Mutating a minibinder against a DUF4214 domain-containing protein from Myxococcia

The starting design was an 83-residue, three-helix minibinder that lay across both helices and strands of its target, a DUF4214 domain-containing protein from Myxococcia. All structures and effects on binding here are computed estimates, untested by experiment.

Target sequence: MTRLLLLCALAAACTTTYDYDPTSVGDAEGGDRAPRSKSSSQFLRGVYADLLGRTPQTYDFTLQVNGVTQFTLPLDEQAQLVTVLDGIGDPLPMRNLLVNGLLHSTEVAIPDKASVADPAAYVRKQFTGLLGRDPNVYELQAFTDAWARDPAVNPRTVIRAIVASREYQSQ

Starting binder: MKKKKKKINNEDLLGFFGWLFFFIKSIDPDSPEDQELKQELYEFFENVIKKIEDELSPEEKEIVKLMKDEMRKIVEKDEKEKD

Modelled complex:
């Protein structure tokens, strides 16, 4: 019972909502239409636009040790992340790792839980911004009840749950 | 499901590690929950390296070692706040 064993499946664990069943988000589609998964390129551009408000960019990564430059690598967020998403096994766990990274980046403006006066309004805003629709009554109640009862439910977990949903990952 | 994996060229792999380094470095050091995530991501990075290290060139191994050592320092900043 160590968290390290659970962390070896980190990508898979990141696909589950903390207190919310992801099957109740984004699965209200008609029965005979199978949604296609976004390509890695579509997903990457979408999450960058949705979460960071920008496209993937290029820049240099320079590693310094004790103020001394050791190496510099060119980074191309689009090409390198798409290649990794396509090249490492099951892409869904890698997508969830990417999302976790973006949600903890200083580029993403995520309010503190305490600063959100109206959790229901916050949840509606995230659904409209990420899925283009309002949450249904079941989804809204589930998120607001969890928000009220569980300190681990916060703005990041709301966004993560929506982005991890089958609906967000499909188009 | 598929056992076959696409080859990732060395430049793209190192770029991903650089991105992961930037991500780990950007995590707020004052949040206990974020420190836990930082540790989880560092262990993920180590696990990926273990799976591929036999395929890395000597130069790539040195780059990865330097990244790993600096990531460890960032993650171990947590130890200044131990019990």
């Amino acid at each position: 019972m160590t968290r390290l064993l659970l962390l070896c499946a980190l990508a898979a664990a990141c696909t589950t909502t903390y207190d919310y069943d992801p099957t109740s988000v984004g699965d209200a589609e008609g029965g005979d239409r199978a949604p296609r998964s976004k390509s890695s390129s579509q997903f990457l551009r979408g999450v960058y636009a949705d979460l960071l408000g920008r496209t993937p960019q290029t820049y240099d990564f320079t590693l310094q040790v004790n103020g001394v430059t050791q190496f510099t690598l060119p980074l191309d967020e689009q090409a390198q992340l798409v290649t990794v998403l396509d090249g490492i096994g099951d892409p869904l766990p890698m997508r969830n790792l990417l999302v976790n990274g973006l949600l903890h980046s200083t580029e993403v403006a995520i309010p503190d839980k305490a600063s959100v006066a109206d959790p229901a309004a916050y949840v509606r805003k995230q659904f409209t911004g990420l899925l283009g629709r309002d949450p249904n009554v079941y989804e809204l109640q589930a998120f607001t009840d969890a928000w009220a009862r569980d300190p681990a439910v916060n703005p990041r977990t709301v966004i993560r749950a929506i982005v991890a949903s089958r609906e967000y990952q499909s188009q | 499901m598929k056992k076959k994996k696409k080859k990732i060229n060395n430049e793209d792999l190192l770029g991903f590690f650089g991105w992961l380094f930037f991500f780990i470095k950007s995590i707020d050091p004052d949040s206990p929950e974020d420190q836990e995530l930082k540790q989880e991501l560092y262990e993920f990075f180590e696990n990926v390296i273990k799976k591929i290290e036999d395929e890395l060139s000597p130069e790539e191994k040195e780059i990865v070692k330097l990244m790993k050592d600096e990531m460890r320092k960032i993650v171990e900043k947590d130890e200044k706040e131990k019990d």

The binder's N-terminal loop ran along target residues 83 to 88. In its first helix, Phe16, Trp19 and Phe23 faced the target's helices, while Phe21 and Phe22 reached the strands. Its second helix covered target Met94, Leu97 and His104, and its third rested on the strands around target Leu63 and Phe71. Each step below mutated the parent, meaning the best design up to that point.

Step 1. Leu66→Lys replaced a leucine in the binder's third helix that lay against target Gln70 and Phe71. With this mutation, the binder was predicted to rank alongside the parent, which was retained. Lysine kept both contacts, probably because the hydrocarbon part of its side chain could stand in for leucine.

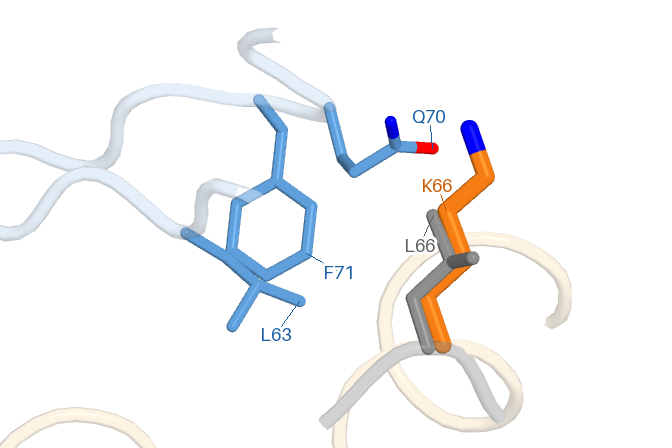
Leu66→Lys beside target Leu63, Gln70 and Phe71, with the old side chain gray, the new one orange and the target's residues blue. Here and below, any dashes link polar atoms that lie close in one sampled model; the discussion ignores those that don't recur across predictions.

Step 2. Ile63→Lys changed another third-helix residue, which touched target Phe71. Following this mutation, predicted binding was enhanced, and the variant became the parent. Lysine still lay against Phe71, and binder Met67 gained a contact with target Leu63. A long, flexible side chain may have let the helix settle better onto the strands while keeping its charge in water.

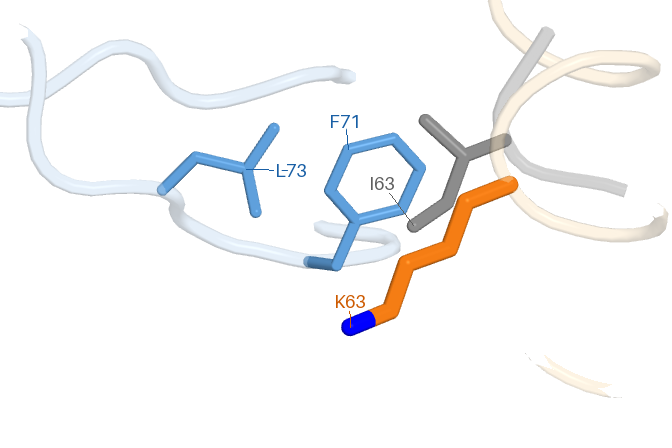
Ile63→Lys with target Phe71 and Leu73.

Step 3. Trp19→Ile altered a first-helix residue that hydrogen-bonded to target Tyr48 and touched Leu75, Glu77, Leu81 and Leu98. The variant came out as a likely tighter binder and was carried forward. Isoleucine kept only Glu77 and Leu81, while binder Phe23 picked up target Leu98. The bulky indole may have crowded this spot, so that a smaller hydrophobic group fitted better despite losing the hydrogen bond.

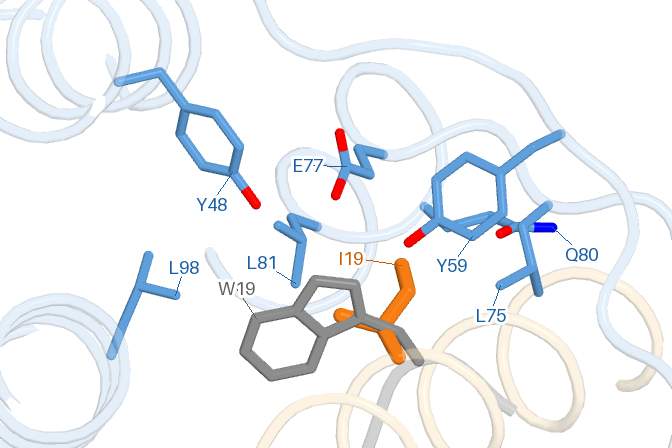
Trp19→Ile among target Tyr48, Tyr59, Leu75, Glu77, Gln80, Leu81 and Leu98.

Step 4. Leu37→Tyr, in the second helix, replaced a leucine resting on target Asn100 and His104. The binder likely ranked level with the parent, so the mutation was dropped. Tyrosine hydrogen-bonded to the backbone of target Leu97 and Gly101 but left His104, and binder Phe23 lost target Leu102. The gains and losses may have cancelled.

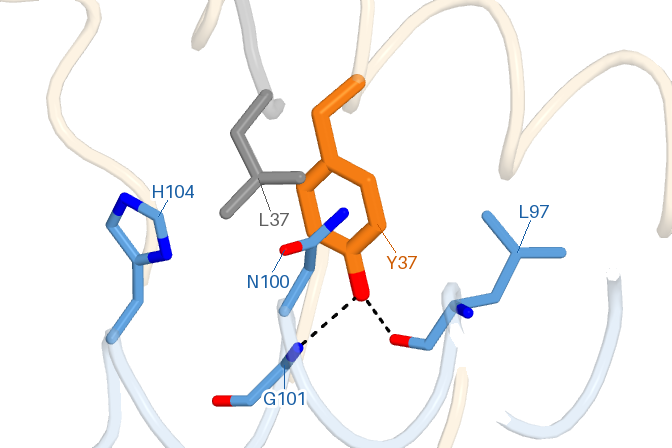
Leu37→Tyr with target Leu97, Asn100, Gly101 and His104.

Step 5. Asp34→Lys/Glu36→Val/Leu66→Pro/Met67→Lys changed the second and third helices together. Asp34 had hydrogen-bonded to target His104, and Glu36 had no steady partner. Leu66 had touched target Gln70 and Phe71, and Met67 had touched Phe61, Leu63 and Phe71. Predicted binding was greatly reduced, and the variant was discarded. It could not be placed reliably on the target, so its contacts are unknown. Proline tends to break helices, and Lys67 would bring charge to a hydrophobic patch, but no single mutation can be blamed.

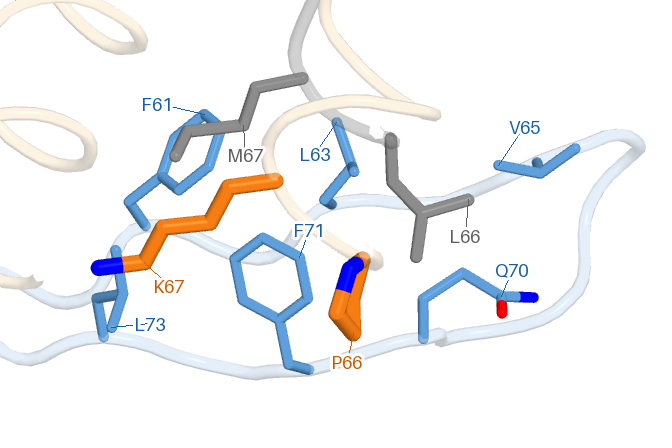
Met67→Lys and Leu66→Pro, with the variant laid onto the earlier design's pose near target Phe61, Leu63, Val65, Gln70, Phe71 and Leu73.

Step 6. Phe22→Gln removed a first-helix ring that contacted target Tyr59, Phe61 and Leu75. The result was a binder expected to hold more tightly, and it became the parent. Glutamine stayed against both aromatic residues but lost Leu75, and the binder shifted on the target. A slimmer, polar side chain may have allowed better seating, although the contacts alone do not explain the gain.

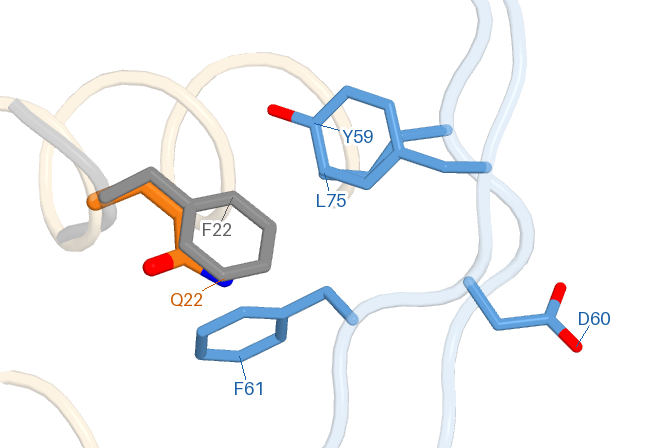
Phe22→Gln with target Tyr59, Asp60, Phe61 and Leu75.

Step 7. Ser26→Lys lengthened a first-helix residue that only grazed target His104. With it, the binder likely ranked alongside the parent, which stayed in place. The pose shifted, and Lys26 formed a salt bridge with target Glu107 and a backbone-to-backbone hydrogen bond with Thr106. It also came close to target Arg54, whose positive charge may have offset the benefit.

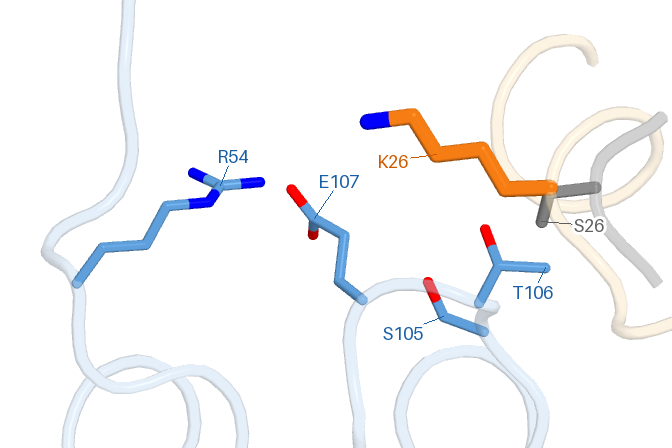
Ser26→Lys with target Arg54, Ser105, Thr106 and Glu107.

Step 8. Leu41→Phe enlarged a second-helix residue that sat on target Leu97. Predicted binding was essentially unaltered, and the mutation was not kept. The ring reached target Gly101 as well, and the pose moved. Glycine leaves room on a helix surface, which could explain why the extra bulk was tolerated.

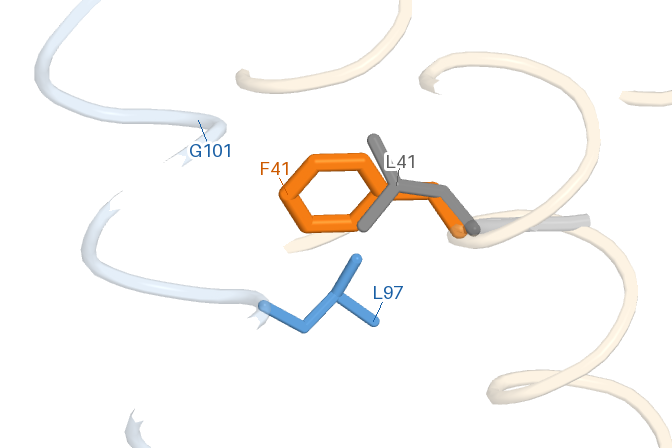
Leu41→Phe with target Leu97 and Gly101.

Step 9. Lys2→Phe/Ser26→Lys/Asp34→Gly combined a change in the N-terminal loop with changes in the first two helices. Lys2 had no steady contact, Ser26 brushed target His104, and Asp34 hydrogen-bonded to it. The variant was modelled as tighter than the parent, and all three mutations were carried forward. Phe2 found no steady partner, Lys26 repeated its contacts from step 7, and Gly34 gave up the hydrogen bond. The pose shifted, and binder Lys6 gained a backbone hydrogen bond with target Gly87. Since Ser26→Lys alone had been neutral, the gain presumably needed at least one of the other mutations.

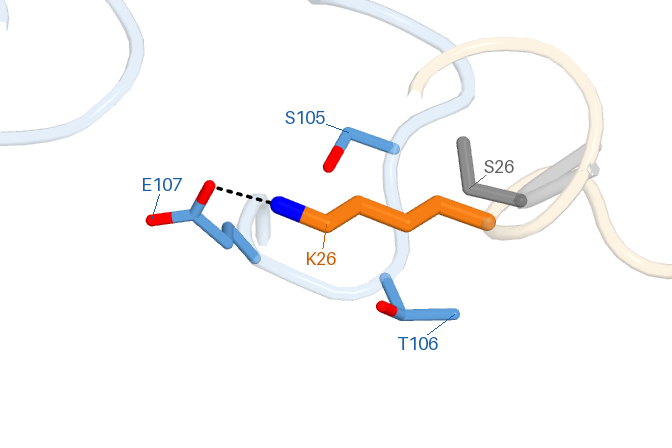
Ser26→Lys with target Ser105, Thr106 and Glu107.

Step 10. Met1→Asp/Lys5→Leu/Asp28→Asn/Leu41→Phe altered three loop positions and the second helix. Met1 had no steady partner, Lys5 and Asp28 only skimmed target Gly87 and His104 respectively, and Leu41 sat on target Leu97. With these mutations, the binder likely ranked above the parent and replaced it. Asp1 and Asn28 made backbone-to-backbone hydrogen bonds with target Gly89 and His104, respectively. Binder Leu5 and Lys4 settled onto target Gly87, although Lys6 lost its hydrogen bond there, and Phe41 covered target Leu97, Leu98 and Gly101. Better anchoring of the loops is a plausible reason, but the credit belongs to the set.

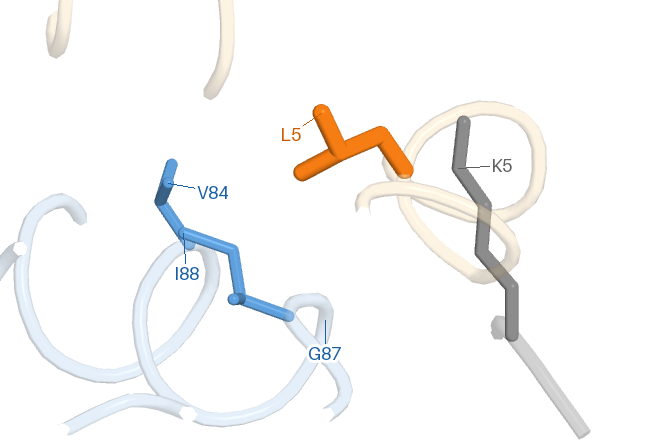
Lys5→Leu near target Val84, Gly87 and Ile88, with the old binder laid onto the new pose.

Step 11. Leu37→Val shortened the second-helix residue on target Asn100 and His104. Computed binding was about unchanged, and the parent was retained. Valine kept both contacts, and binder Ile27 and Ser31 gained contacts with His104. Together with step 4, this suggested that the position accepts side chains of quite different sizes.

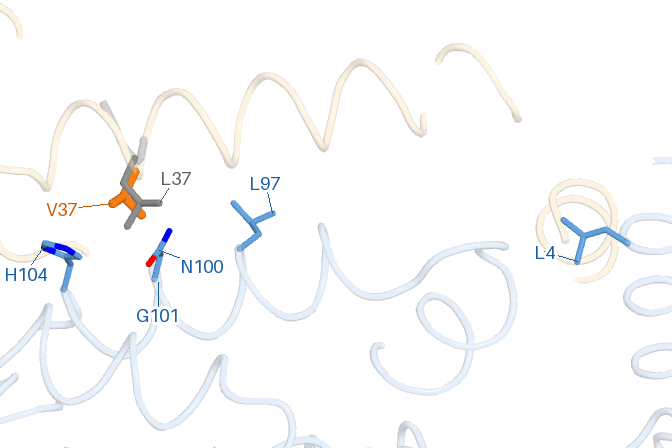
Leu37→Val with target Leu4, Leu97, Asn100, Gly101 and His104.

Step 12. Lys4→Gly removed an N-terminal loop side chain that lay on target Gly87. The variant was likely on par with the parent and was set aside. Glycine hardly reached Gly87, so the lysine's contact probably contributed little.

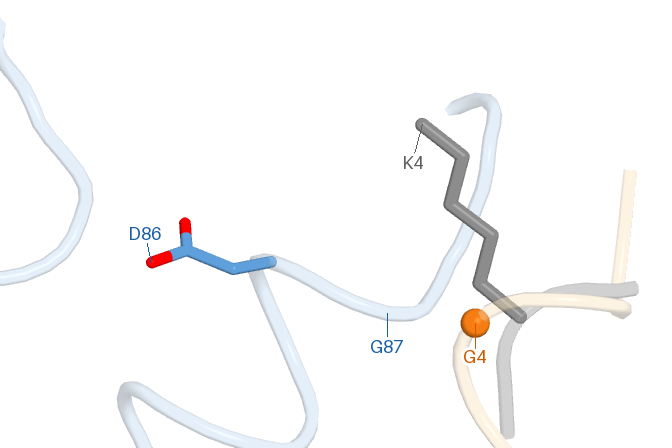
Lys4→Gly with target Asp86 and Gly87.

Step 13. Phe2→Ile/Asp12→Gly/Glu43→Tyr changed the N-terminal loop and the first two helices. Phe2 by now rested on target Ile88, Asp12 touched target Gln80, and Glu43 had no steady partner. With these mutations, the binder likely ranked below the parent and was rejected. Neither Ile2 nor Tyr43 made steady contact, and Gly12 only grazed Gln80. Binder Asp1, Leu5 and Phe44 also lost their holds on target Gly89, Gly87 and Ile88, respectively. The N-terminal loop appeared to have loosened, and glycine may have weakened the first helix, but these effects were not separated.

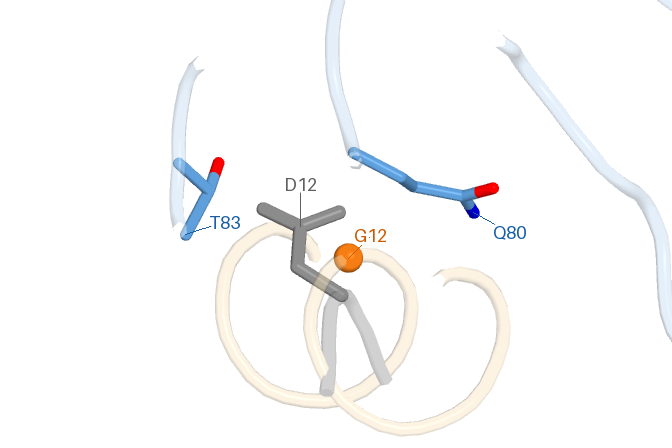
Asp12→Gly with target Gln80 and Thr83.

Step 14. Ile8→Val trimmed an N-terminal loop residue that contacted target Thr83 and Val84. Following this mutation, predicted binding stayed about the same, and the parent stood. Valine kept Thr83 and lost Val84, a contact that seemed dispensable.

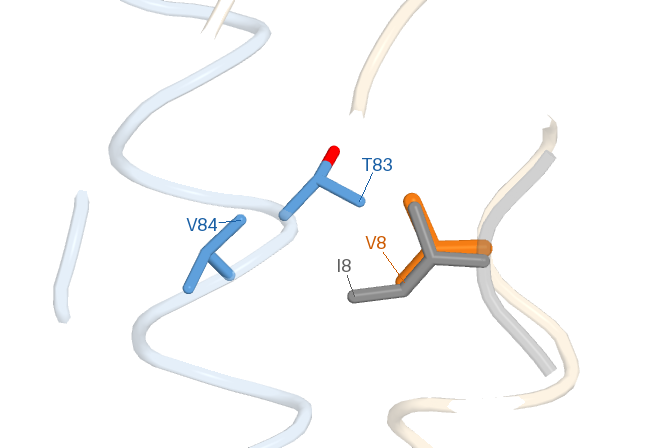
Ile8→Val with target Thr83 and Val84.

Step 15. Asp83→Asn neutralized the side chain of the binder's last residue, which had no steady contact with the target. The variant was expected to bind about as well as the parent and was not adopted. Asparagine found no partner either, as might be expected away from the interface.

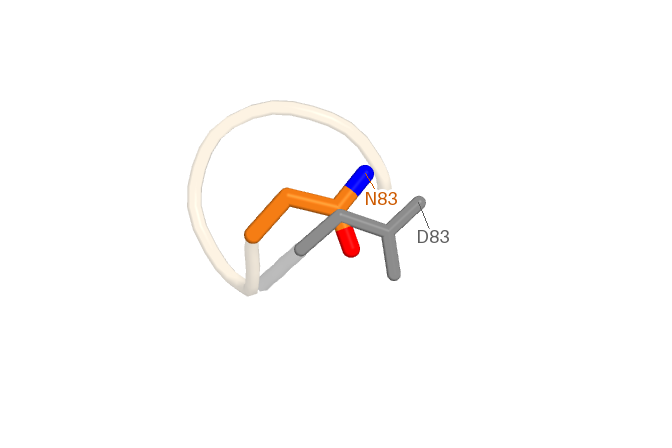
Asp83→Asn, with no target residue close enough to be drawn.

Step 16. Leu66→Met changed the third-helix leucine, which now touched target Leu63, Gln70 and Phe71. The binder likely ranked alongside the parent, so leucine stayed. Methionine kept the same partners, and binder Asn28 and Ser31 gained contacts with target Thr106 and His104, respectively. As with lysine in step 1, a flexible side chain with enough hydrocarbon seemed sufficient here.

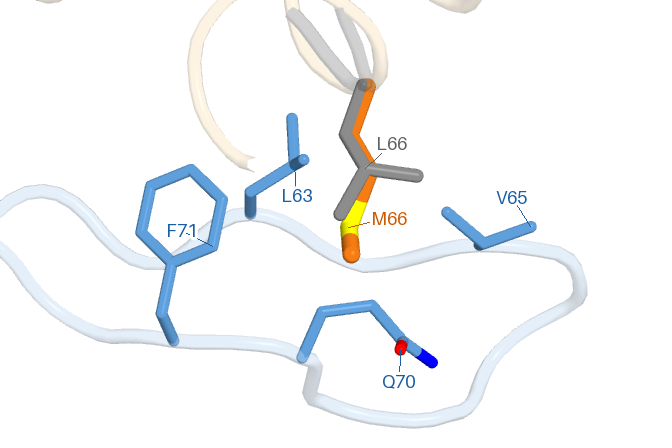
Leu66→Met with target Leu63, Val65, Gln70 and Phe71.

Step 17. Asp1→Ala/Leu5→Ile/Glu40→Leu changed two N-terminal loop residues and one in the second helix. Asp1 had made a backbone hydrogen bond with target Gly89, Leu5 had lain on target Gly87, and Glu40 had brushed target Leu97. Predicted binding was reduced, and the variant was discarded. Ala1 lost the hydrogen bond, Ile5 hardly touched Gly87, Leu40 had no steady partner, and binder Phe44 left target Ile88. The resemblance to step 13 suggested that the grip on this target loop mattered, although no mutation was tested alone.

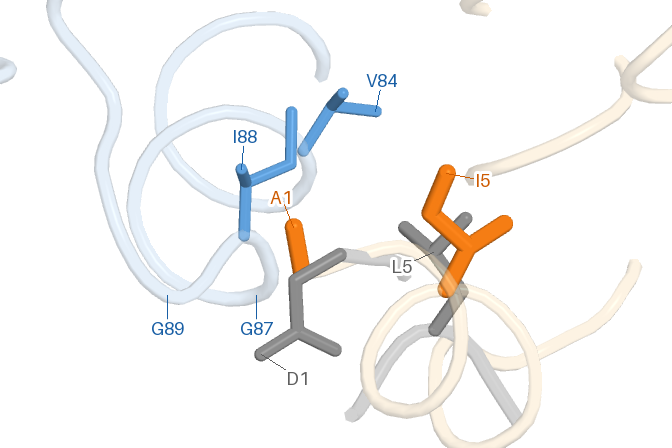
Asp1→Ala and Leu5→Ile with target Val84, Gly87, Ile88 and Gly89.

The best design overall came from step 10. It was predicted to bind far better than the start, with a confidently modelled interface, and it carried Met1→Asp/Lys2→Phe/Lys5→Leu/Trp19→Ile/Phe22→Gln/Ser26→Lys/Asp28→Asn/Asp34→Gly/Leu41→Phe/Ile63→Lys.

Final binder: DFKKLKKINNEDLLGFFGILFQFIKKINPDSPEGQELKQEFYEFFENVIKKIEDELSPEEKEKVKLMKDEMRKIVEKDEKEKD

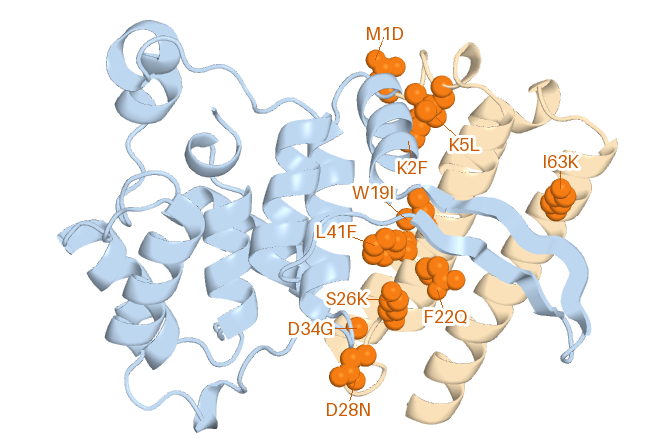
The whole final complex, with the target pale blue, the binder pale orange and the side chains that differ from the start shown as orange spheres.

For this target, the predictions favor hydrophobic cover on two surfaces. Binder Phe16, Ile19, Phe23, Phe41 and Phe44 covered the helical surface around target Leu81, Met94, Leu97 and Leu98. Binder Leu14, Phe21, Leu66 and Met67 covered the strands around target Phe61, Leu63, Phe71 and Leu73. Several of these binder residues were never varied, so their importance is inferred from contacts.

The clearest single preferences in the binder were a compact hydrophobic residue over tryptophan at 19, glutamine over phenylalanine at 22, and lysine over isoleucine at 63. Positions 4, 8, 37, 41 and 66 tolerated the substitutions tried singly, and added hydrogen bonds or a salt bridge did not guarantee a predicted gain.

The predictions also favor keeping binder Asp1, Phe2 and Leu5 against target Gly87 to Gly89, though that evidence came from combined mutations. On similarly indirect evidence, they argue against loosening that loop, putting glycine at binder position 12, or pairing proline at 66 with a charge at 67.